The target is a CAP domain-containing protein from Actinomycetes.

Target sequence: MSAAESELVDALNERRRAMGLVEVRLRSDETQQAGTCAQKNLVNKTLSHCGHEVLFKGRSGSTPAQIMTVWFNSPLHRQALTYANSRNAGPAIAIDDDGTLVAALAIDY

Starting minibinder sequence: MTEAIEKAYAKLDKILRDPKLTNDQKADKIIDVLEGLSPEEKIKVLSDVISYLIFKYDNEEQRKKALKILNSKDPKEALKKAMN

Predicted starting complex, target first:
Amino acid sequence: MSAAESELVDALNERRRAMGLVEVRLRSDETQQAGTCAQKNLVNKTLSHCGHEVLFKGRSGSTPAQIMTVWFNSPLHRQALTYANSRNAGPAIAIDDDGTLVAALAIDY
Amino acid sequence: MTEAIEKAYAKLDKILRDPKLTNDQKADKIIDVLEGLSPEEKIKVLSDVISYLIFKYDNEEQRKKALKILNSKDPKEALKKAMN
């Protein structure tokens, strides 16, 4: 797990704490789902969900904080990240040689 | 956010999370949710849906796509095509 992927979950948990929600833990199931989904979308130049996750596509300079802000400014993405019963999450960030970044964050609910 | 928009997003959350619905069924239900909203609210909410589901449009293109769907003769069919 990269530092940026860890920062993505930390940024989520900062917002969940601010809202009074229980922090999510890293779990391998969600991390594998997020990794597969981010890589599939990056390699295939497709932009589709693989399961229950939030997705972001941008440039390689996008930071975890910026990505989390984009998600929280969208009511649908924000809702997916703020279920009270979520306990587990898994991040992934994939970057190609063209400078395209895909981020995924899978979360239970 | 208005109470109407909040209720719409709550309904959309349940639709989008339902593993038993096909994309066609989701499209039908999404358009039904919009019927209680003002024209400006429909554009905003559908733009957010496009951002969430389709993931291939930037913010301005998402708004333009939402308008095109809402102004079509058959918004349900237009949304179904966009989701495939």

All structures and outcomes described here were computed by a structure prediction model rather than measured, so real binding may differ.

## Variant 1: positions 55 and 57

The first variant changed F to P at position 55 and Y to E at position 57 of the binder; predicted affinity increased over the starting design. In a binder loop, F55 had rested against target L47, L55, F56 and K57, whereas proline met only L55. Binder Y57 had made no stable contact, and glutamate just grazed target K57, G58 and R59. These contacts did not explain the gain, though proline may have stiffened the loop. Neither mutation could be credited alone, and both were carried forward.

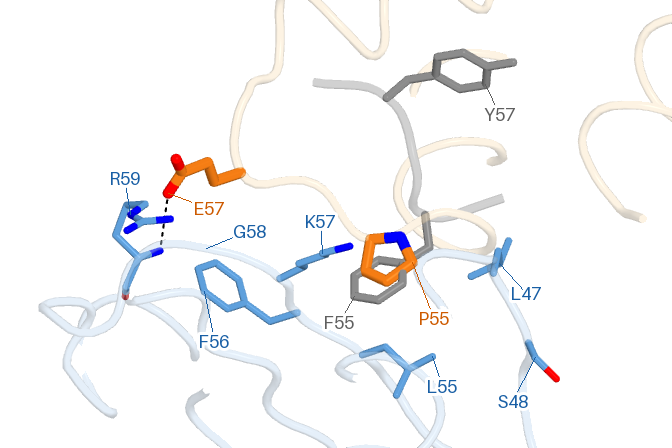
F to P at position 55 and Y to E at position 57, with old side chains in gray, new ones in orange, and target residues including L47, L55, F56 and K57 in blue. Here and below, any dashes link polar atoms that lie close in one sampled model; some don't hold up in repeat predictions, and the text doesn't count them.

## Variant 2: position 51

Introducing S to F at position 51 greatly increased the binder's predicted affinity. The serine, in helix 3, had only brushed target S74 and H77. Phenylalanine settled against both and reached target V70, probably burying surface that serine was too small to cover. This variant became the current lead.

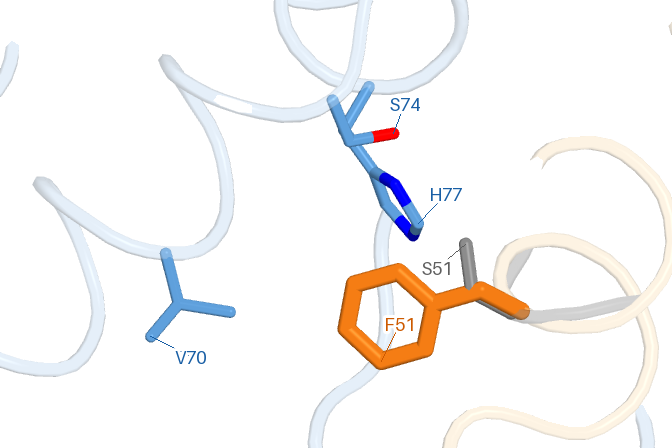
S to F at position 51, beside target V70, S74 and H77.

## Variant 3: position 48

Once D was changed to L at position 48, the modelled interaction was severely undermined. In the current lead, this helix 3 aspartate lay against target S74 and L76, hydrogen bonding to S74 and to the backbone of L76. Leucine is similar in size, but its side chain cannot form such bonds, which may be why the binder could no longer be placed reliably. Aspartate stayed.

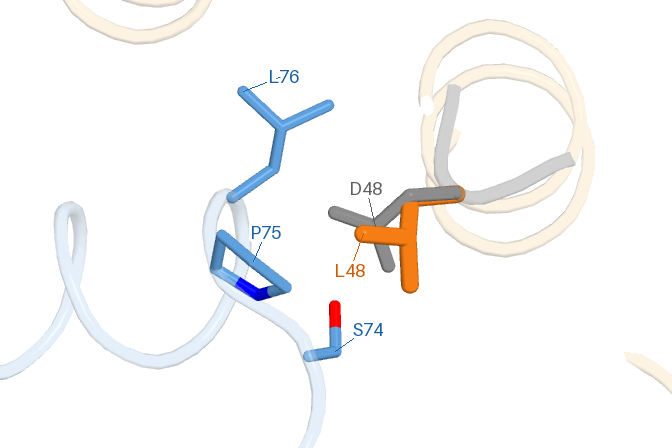
D to L at position 48, overlaid on the earlier design's pose beside target S74, P75 and L76.

## Variant 4: position 55

With P changed to I at position 55, predicted affinity decreased relative to the current lead. By this stage, binder P55 touched target L47 and L55, and the backbones of binder P55 and E57 both hydrogen bonded to that of target K57. Isoleucine kept the nonpolar contacts, but both backbone bonds disappeared. Proline was retained; its ring may have held the loop in a shape suited to this pairing.

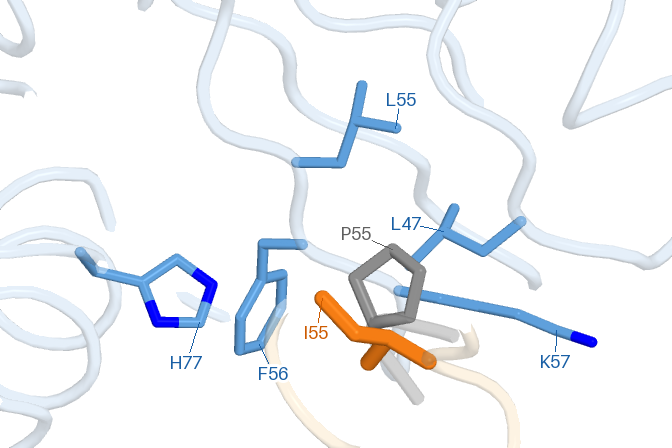
P to I at position 55, near target L47, L55, F56 and K57.

## Variant 5: position 52

Mutating Y to S at position 52 sharply lowered the binder's expected affinity. This helix 3 tyrosine had nestled against target H49, L76 and H77, with a hydrogen bond from its own backbone to H49. Serine gave no dependable binding arrangement, plausibly because it left the ring's space empty, and it was not kept.

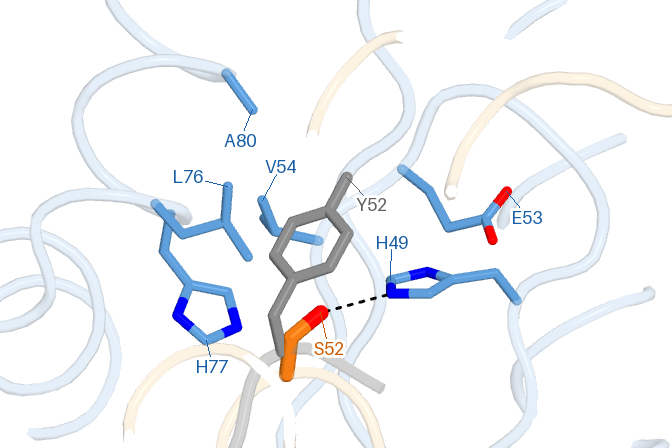
Y to S at position 52, among target H49, L76 and H77.

## Variant 6: position 48

After D was changed to K at position 48, the predicted interaction was much weaker, and the binder's placement became uncertain. Lysine is long and positively charged, and its side chain cannot accept hydrogen bonds. It probably could not replace the aspartate's links to target S74 and the L76 backbone. The current lead stood.

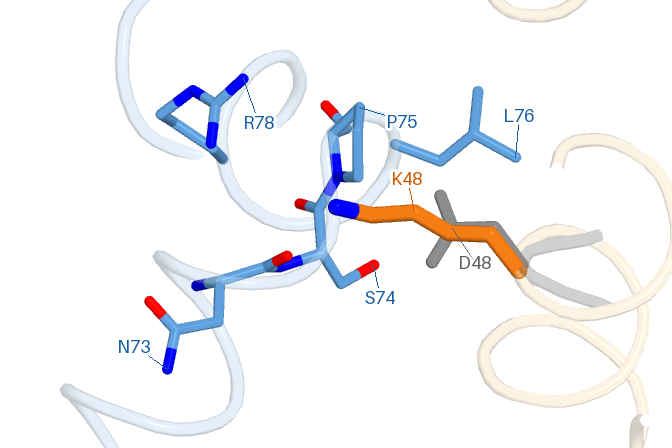
D to K at position 48, overlaid on the earlier design's pose near target S74, L76 and R78.

## Variant 7: position 17

This variant changed R to V at position 17; computed affinity fell far below that of the current lead. From helix 1, arginine had reached target H52, Y83 and Y109 and hydrogen bonded to Y83. Short, nonpolar valine presumably offered neither the reach nor the bond. No reliable complex emerged, and the mutation was dropped.

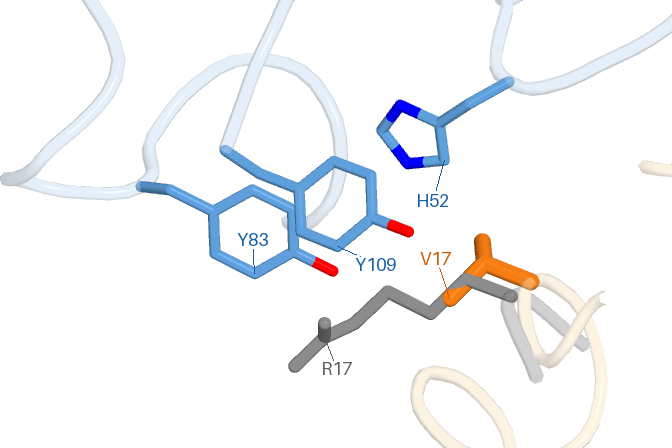
R to V at position 17, overlaid on the earlier design's pose beside target H52, Y83 and Y109.

## Variant 8: position 49

Introducing V to I at position 49 greatly decreased predicted affinity. Both side chains touched target L76 from helix 3, so the contacts did not account for the loss. The site may simply have lacked room for another carbon. Valine was retained.

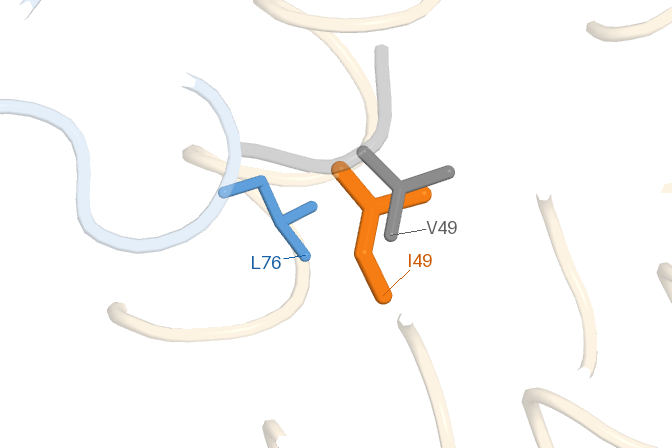
V to I at position 49, next to target L76.

## Variant 9: position 13

Once D was changed to E at position 13, the modelled interaction was badly weakened. The helix 1 aspartate had lain against target Q79 and Y83 and hydrogen bonded to Y83. Glutamate preserved the charge yet left the binder without a trustworthy placement, suggesting that side-chain length mattered to the fit. It was not adopted.

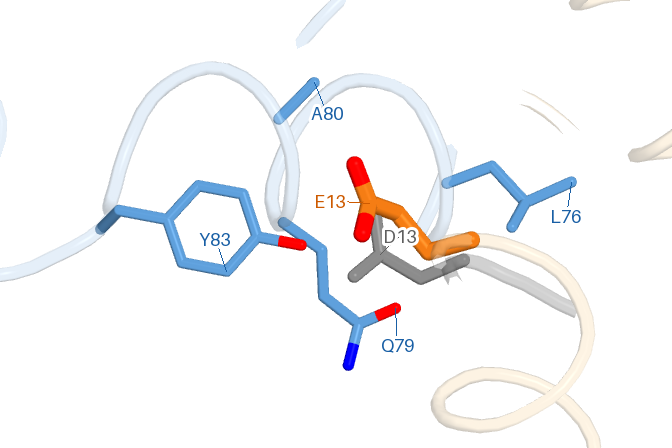
D to E at position 13, near target L76, Q79, A80 and Y83.

## Variant 10: positions 49 and 57

This variant combined V to L at position 49 with E to K at position 57; predicted affinity dropped steeply relative to the current lead. Leucine still met target L76, and lysine, like the glutamate before it, met target F56. However, binder D48 lost contact with target S74 and both of its hydrogen bonds to the target. A bulkier neighbour may have displaced it, consistent with the isoleucine result, but the charge reversal could also have contributed. Neither mutation was kept.

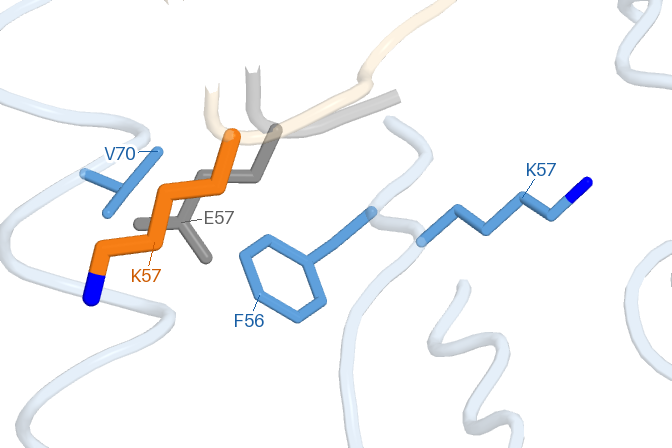
E to K at position 57, near target F56, K57 and V70.

## Variant 11: position 51

Changing F to Y at position 51 greatly reduced the binder's expected affinity. The ring still touched target V70, S74 and H77, but binder D48 again came away from target S74 and lost its bond to the L76 backbone. Accommodating the added hydroxyl may have shifted helix 3 enough to disturb those polar contacts. Phenylalanine stayed.

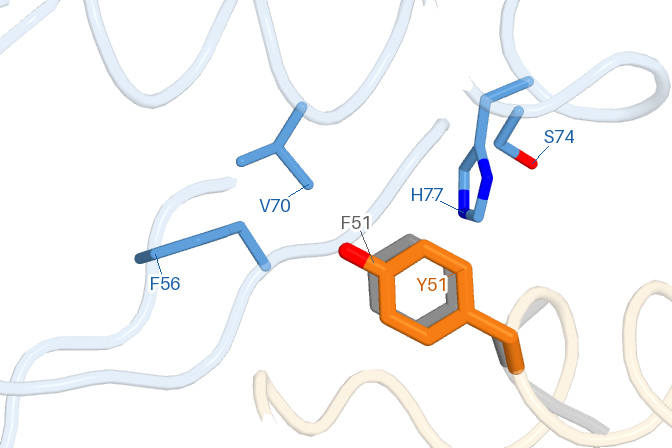
F to Y at position 51, beside target F56, V70, S74 and H77.

## Variant 12: positions 48 and 54

With D to L at position 48 and I to M at position 54 in place, the predicted interaction was severely undermined. Binder I54, in the loop, had rested on target L47, while D48 had bonded to target S74 and L76. The new complex was too uncertain to interpret and was set aside. Leucine at position 48 had caused a large loss alone, so the methionine's effect remained unknown.

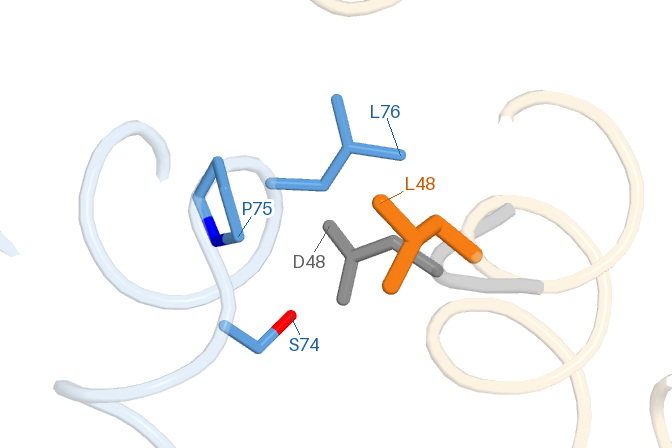
D to L at position 48, beside target S74, P75 and L76.

## Variant 13: position 39

This variant changed P to K at position 39; predicted affinity rose above that of the current lead. Neither residue made lasting contact with the target from this part of helix 3, so the interface offered no explanation. An indirect effect on helix shape or surface charge was possible. The mutation was carried forward.

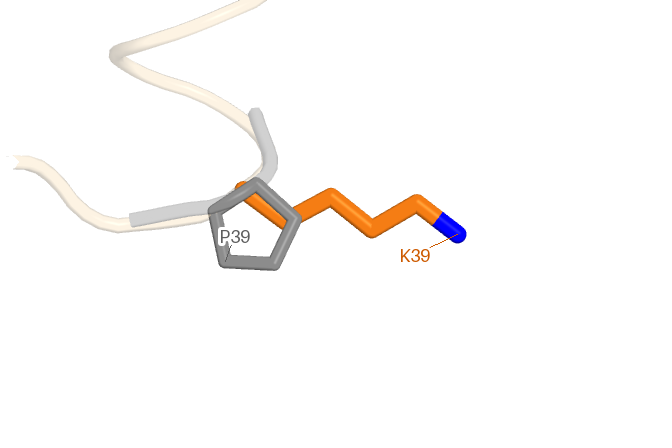
P to K at position 39, with no target residue near enough to be drawn.

## Variant 14: position 17

Introducing R to Y at position 17 sharply decreased computed affinity. Tyrosine touched target G51 and H52 and hydrogen bonded to the backbone of target E53, while binder M1 gained a contact with target P75. These additions apparently did not make up for losing arginine's contacts with target Y83 and Y109, including the bond to Y83. Arginine was retained.

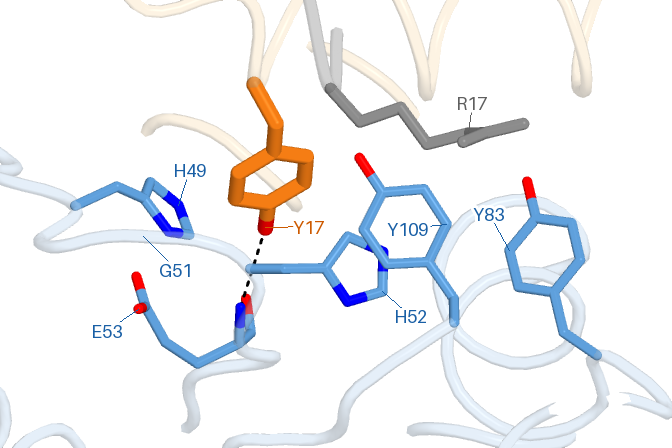
R to Y at position 17, near target G51, H52, E53, Y83 and Y109.

## Variant 15: position 52

Once Y was changed to F at position 52, the modelled interaction was far weaker. Phenylalanine kept the contacts with target H49, L76 and H77, as well as the backbone hydrogen bond. Elsewhere, binder E57 gained a contact with target G58, and binder R17 lost one with target H52. The hydroxyl seemed to matter, perhaps in seating the binder, though these small shifts did not clearly explain the size of the loss. Tyrosine stayed.

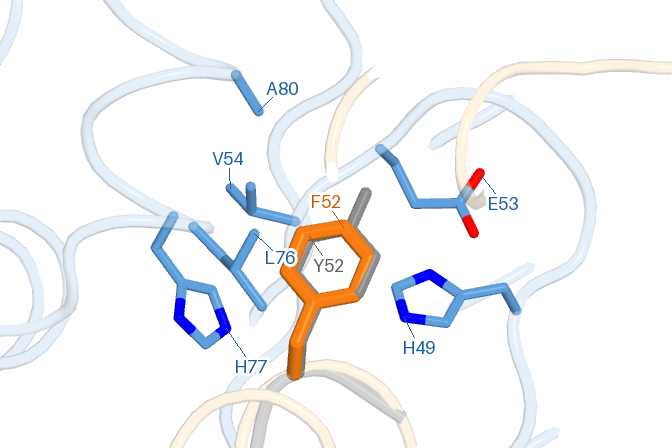
Y to F at position 52, among target H49, E53, L76 and H77.

## Variant 16: position 9

With Y changed to D at position 9, predicted affinity was far below that of the current lead. The helix 1 tyrosine had covered target P75 and L76, a nonpolar patch that probably suited a small, charged side chain poorly. The binder found no convincing position on the target, and the mutation was discarded.

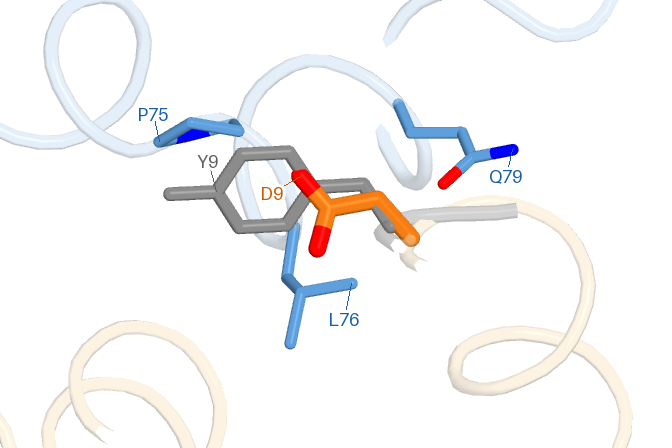
Y to D at position 9, beside target P75, L76 and Q79.

## Variant 17: position 57

Mutating E to D at position 57 increased the binder's predicted affinity. Both loop residues leaned on target F56 and paired backbone to backbone with target K57, so the contacts did not reveal the cause. The shorter acid may have carried the same charge with less flexibility. This variant became the current lead.

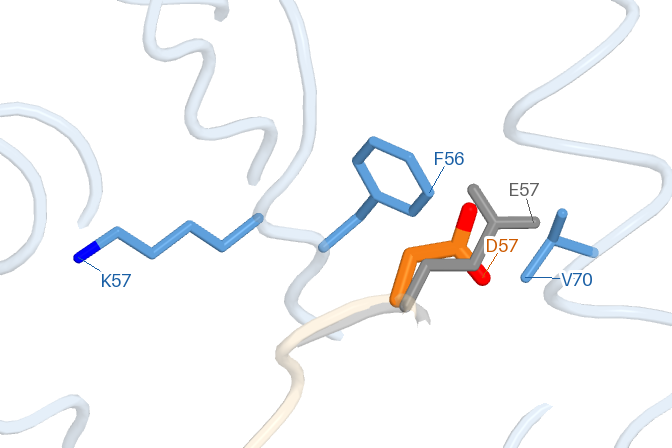
E to D at position 57, near target F56, K57 and V70.

## Variant 18: positions 52 and 57

After Y to H at position 52 and D to R at position 57 were made, the expected interaction was greatly weakened, with no reliable placement of the binder. The smaller, more polar histidine may have fitted poorly against target H49, L76 and H77, and arginine may have been repelled by target K57. Their effects could not be separated, and neither was kept.

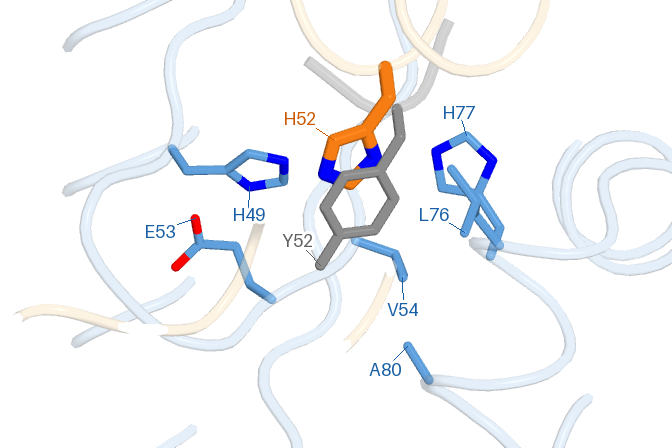
Y to H at position 52, among target H49, L76 and H77.

## Variant 19: positions 48 and 53

This variant paired D to N at position 48 with L to M at position 53, both in helix 3; predicted affinity fell steeply relative to the current lead. Asparagine touched only target P75, giving up the bonds to target S74 and L76. Methionine rested on target H49, where leucine had merely skimmed L47 and H49. The lost bonds were a plausible cause given the other results at position 48, but neither mutation was tested alone. Both were dropped.

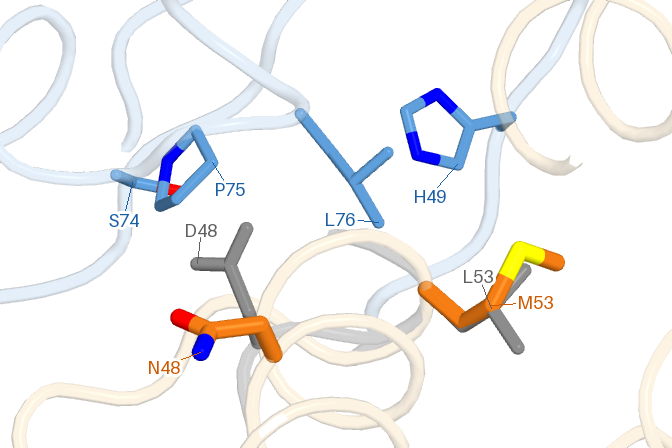
D to N at position 48 and L to M at position 53, near target H49, S74, P75 and L76.

## The final design and the target's preferences

The best design overall was variant 17, with predicted affinity far above that of the start. It carried P to K at position 39, S to F at position 51, F to P at position 55 and Y to D at position 57, the last by way of glutamate.

Final sequence: MTEAIEKAYAKLDKILRDPKLTNDQKADKIIDVLEGLSKEEKIKVLSDVIFYLIPKDDNEEQRKKALKILNSKDPKEALKKAMN

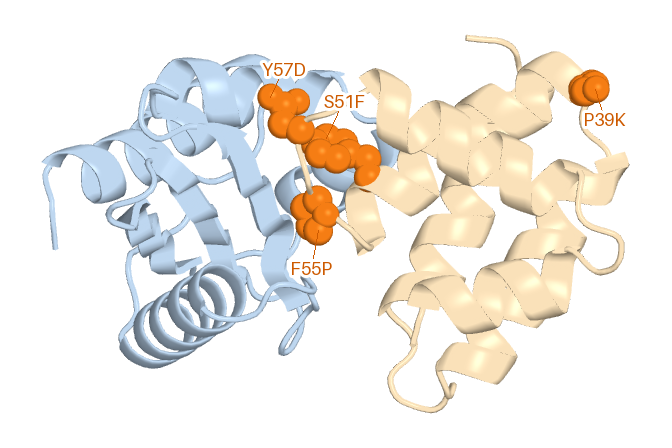
The whole final complex, with the target in pale blue, the binder in pale orange and side chains that differ from the start as orange spheres.

The predictions favored a binder that surrounded target L76 with closely fitted side chains. On helix 3, they called for aspartate at position 48 to hydrogen bond with target S74 and the L76 backbone, and a compact valine at 49. They also favored phenylalanine at 51 against target V70, S74 and H77, and tyrosine at 52 against target H49, L76 and H77.

On helix 1, the preferred residues were tyrosine at position 9 over target P75 and L76, and a short aspartate at 13 and a long arginine at 17, both bonded to target Y83. Binder L16 also touched target L76 but was never varied. In the loop, proline at 55 and aspartate at 57 did best, pairing their backbones with that of target K57. Lysine at 39 helped without a steady contact.

The predictions argued against leucine or lysine at binder position 48, larger side chains at 49, isoleucine at 55, valine or tyrosine at 17, and small polar replacements for the rings at 9 and 52. Even conservative mutations were costly: lengthening the acid at 13, adding a hydroxyl at 51 and removing one at 52 each brought a large loss in predicted affinity.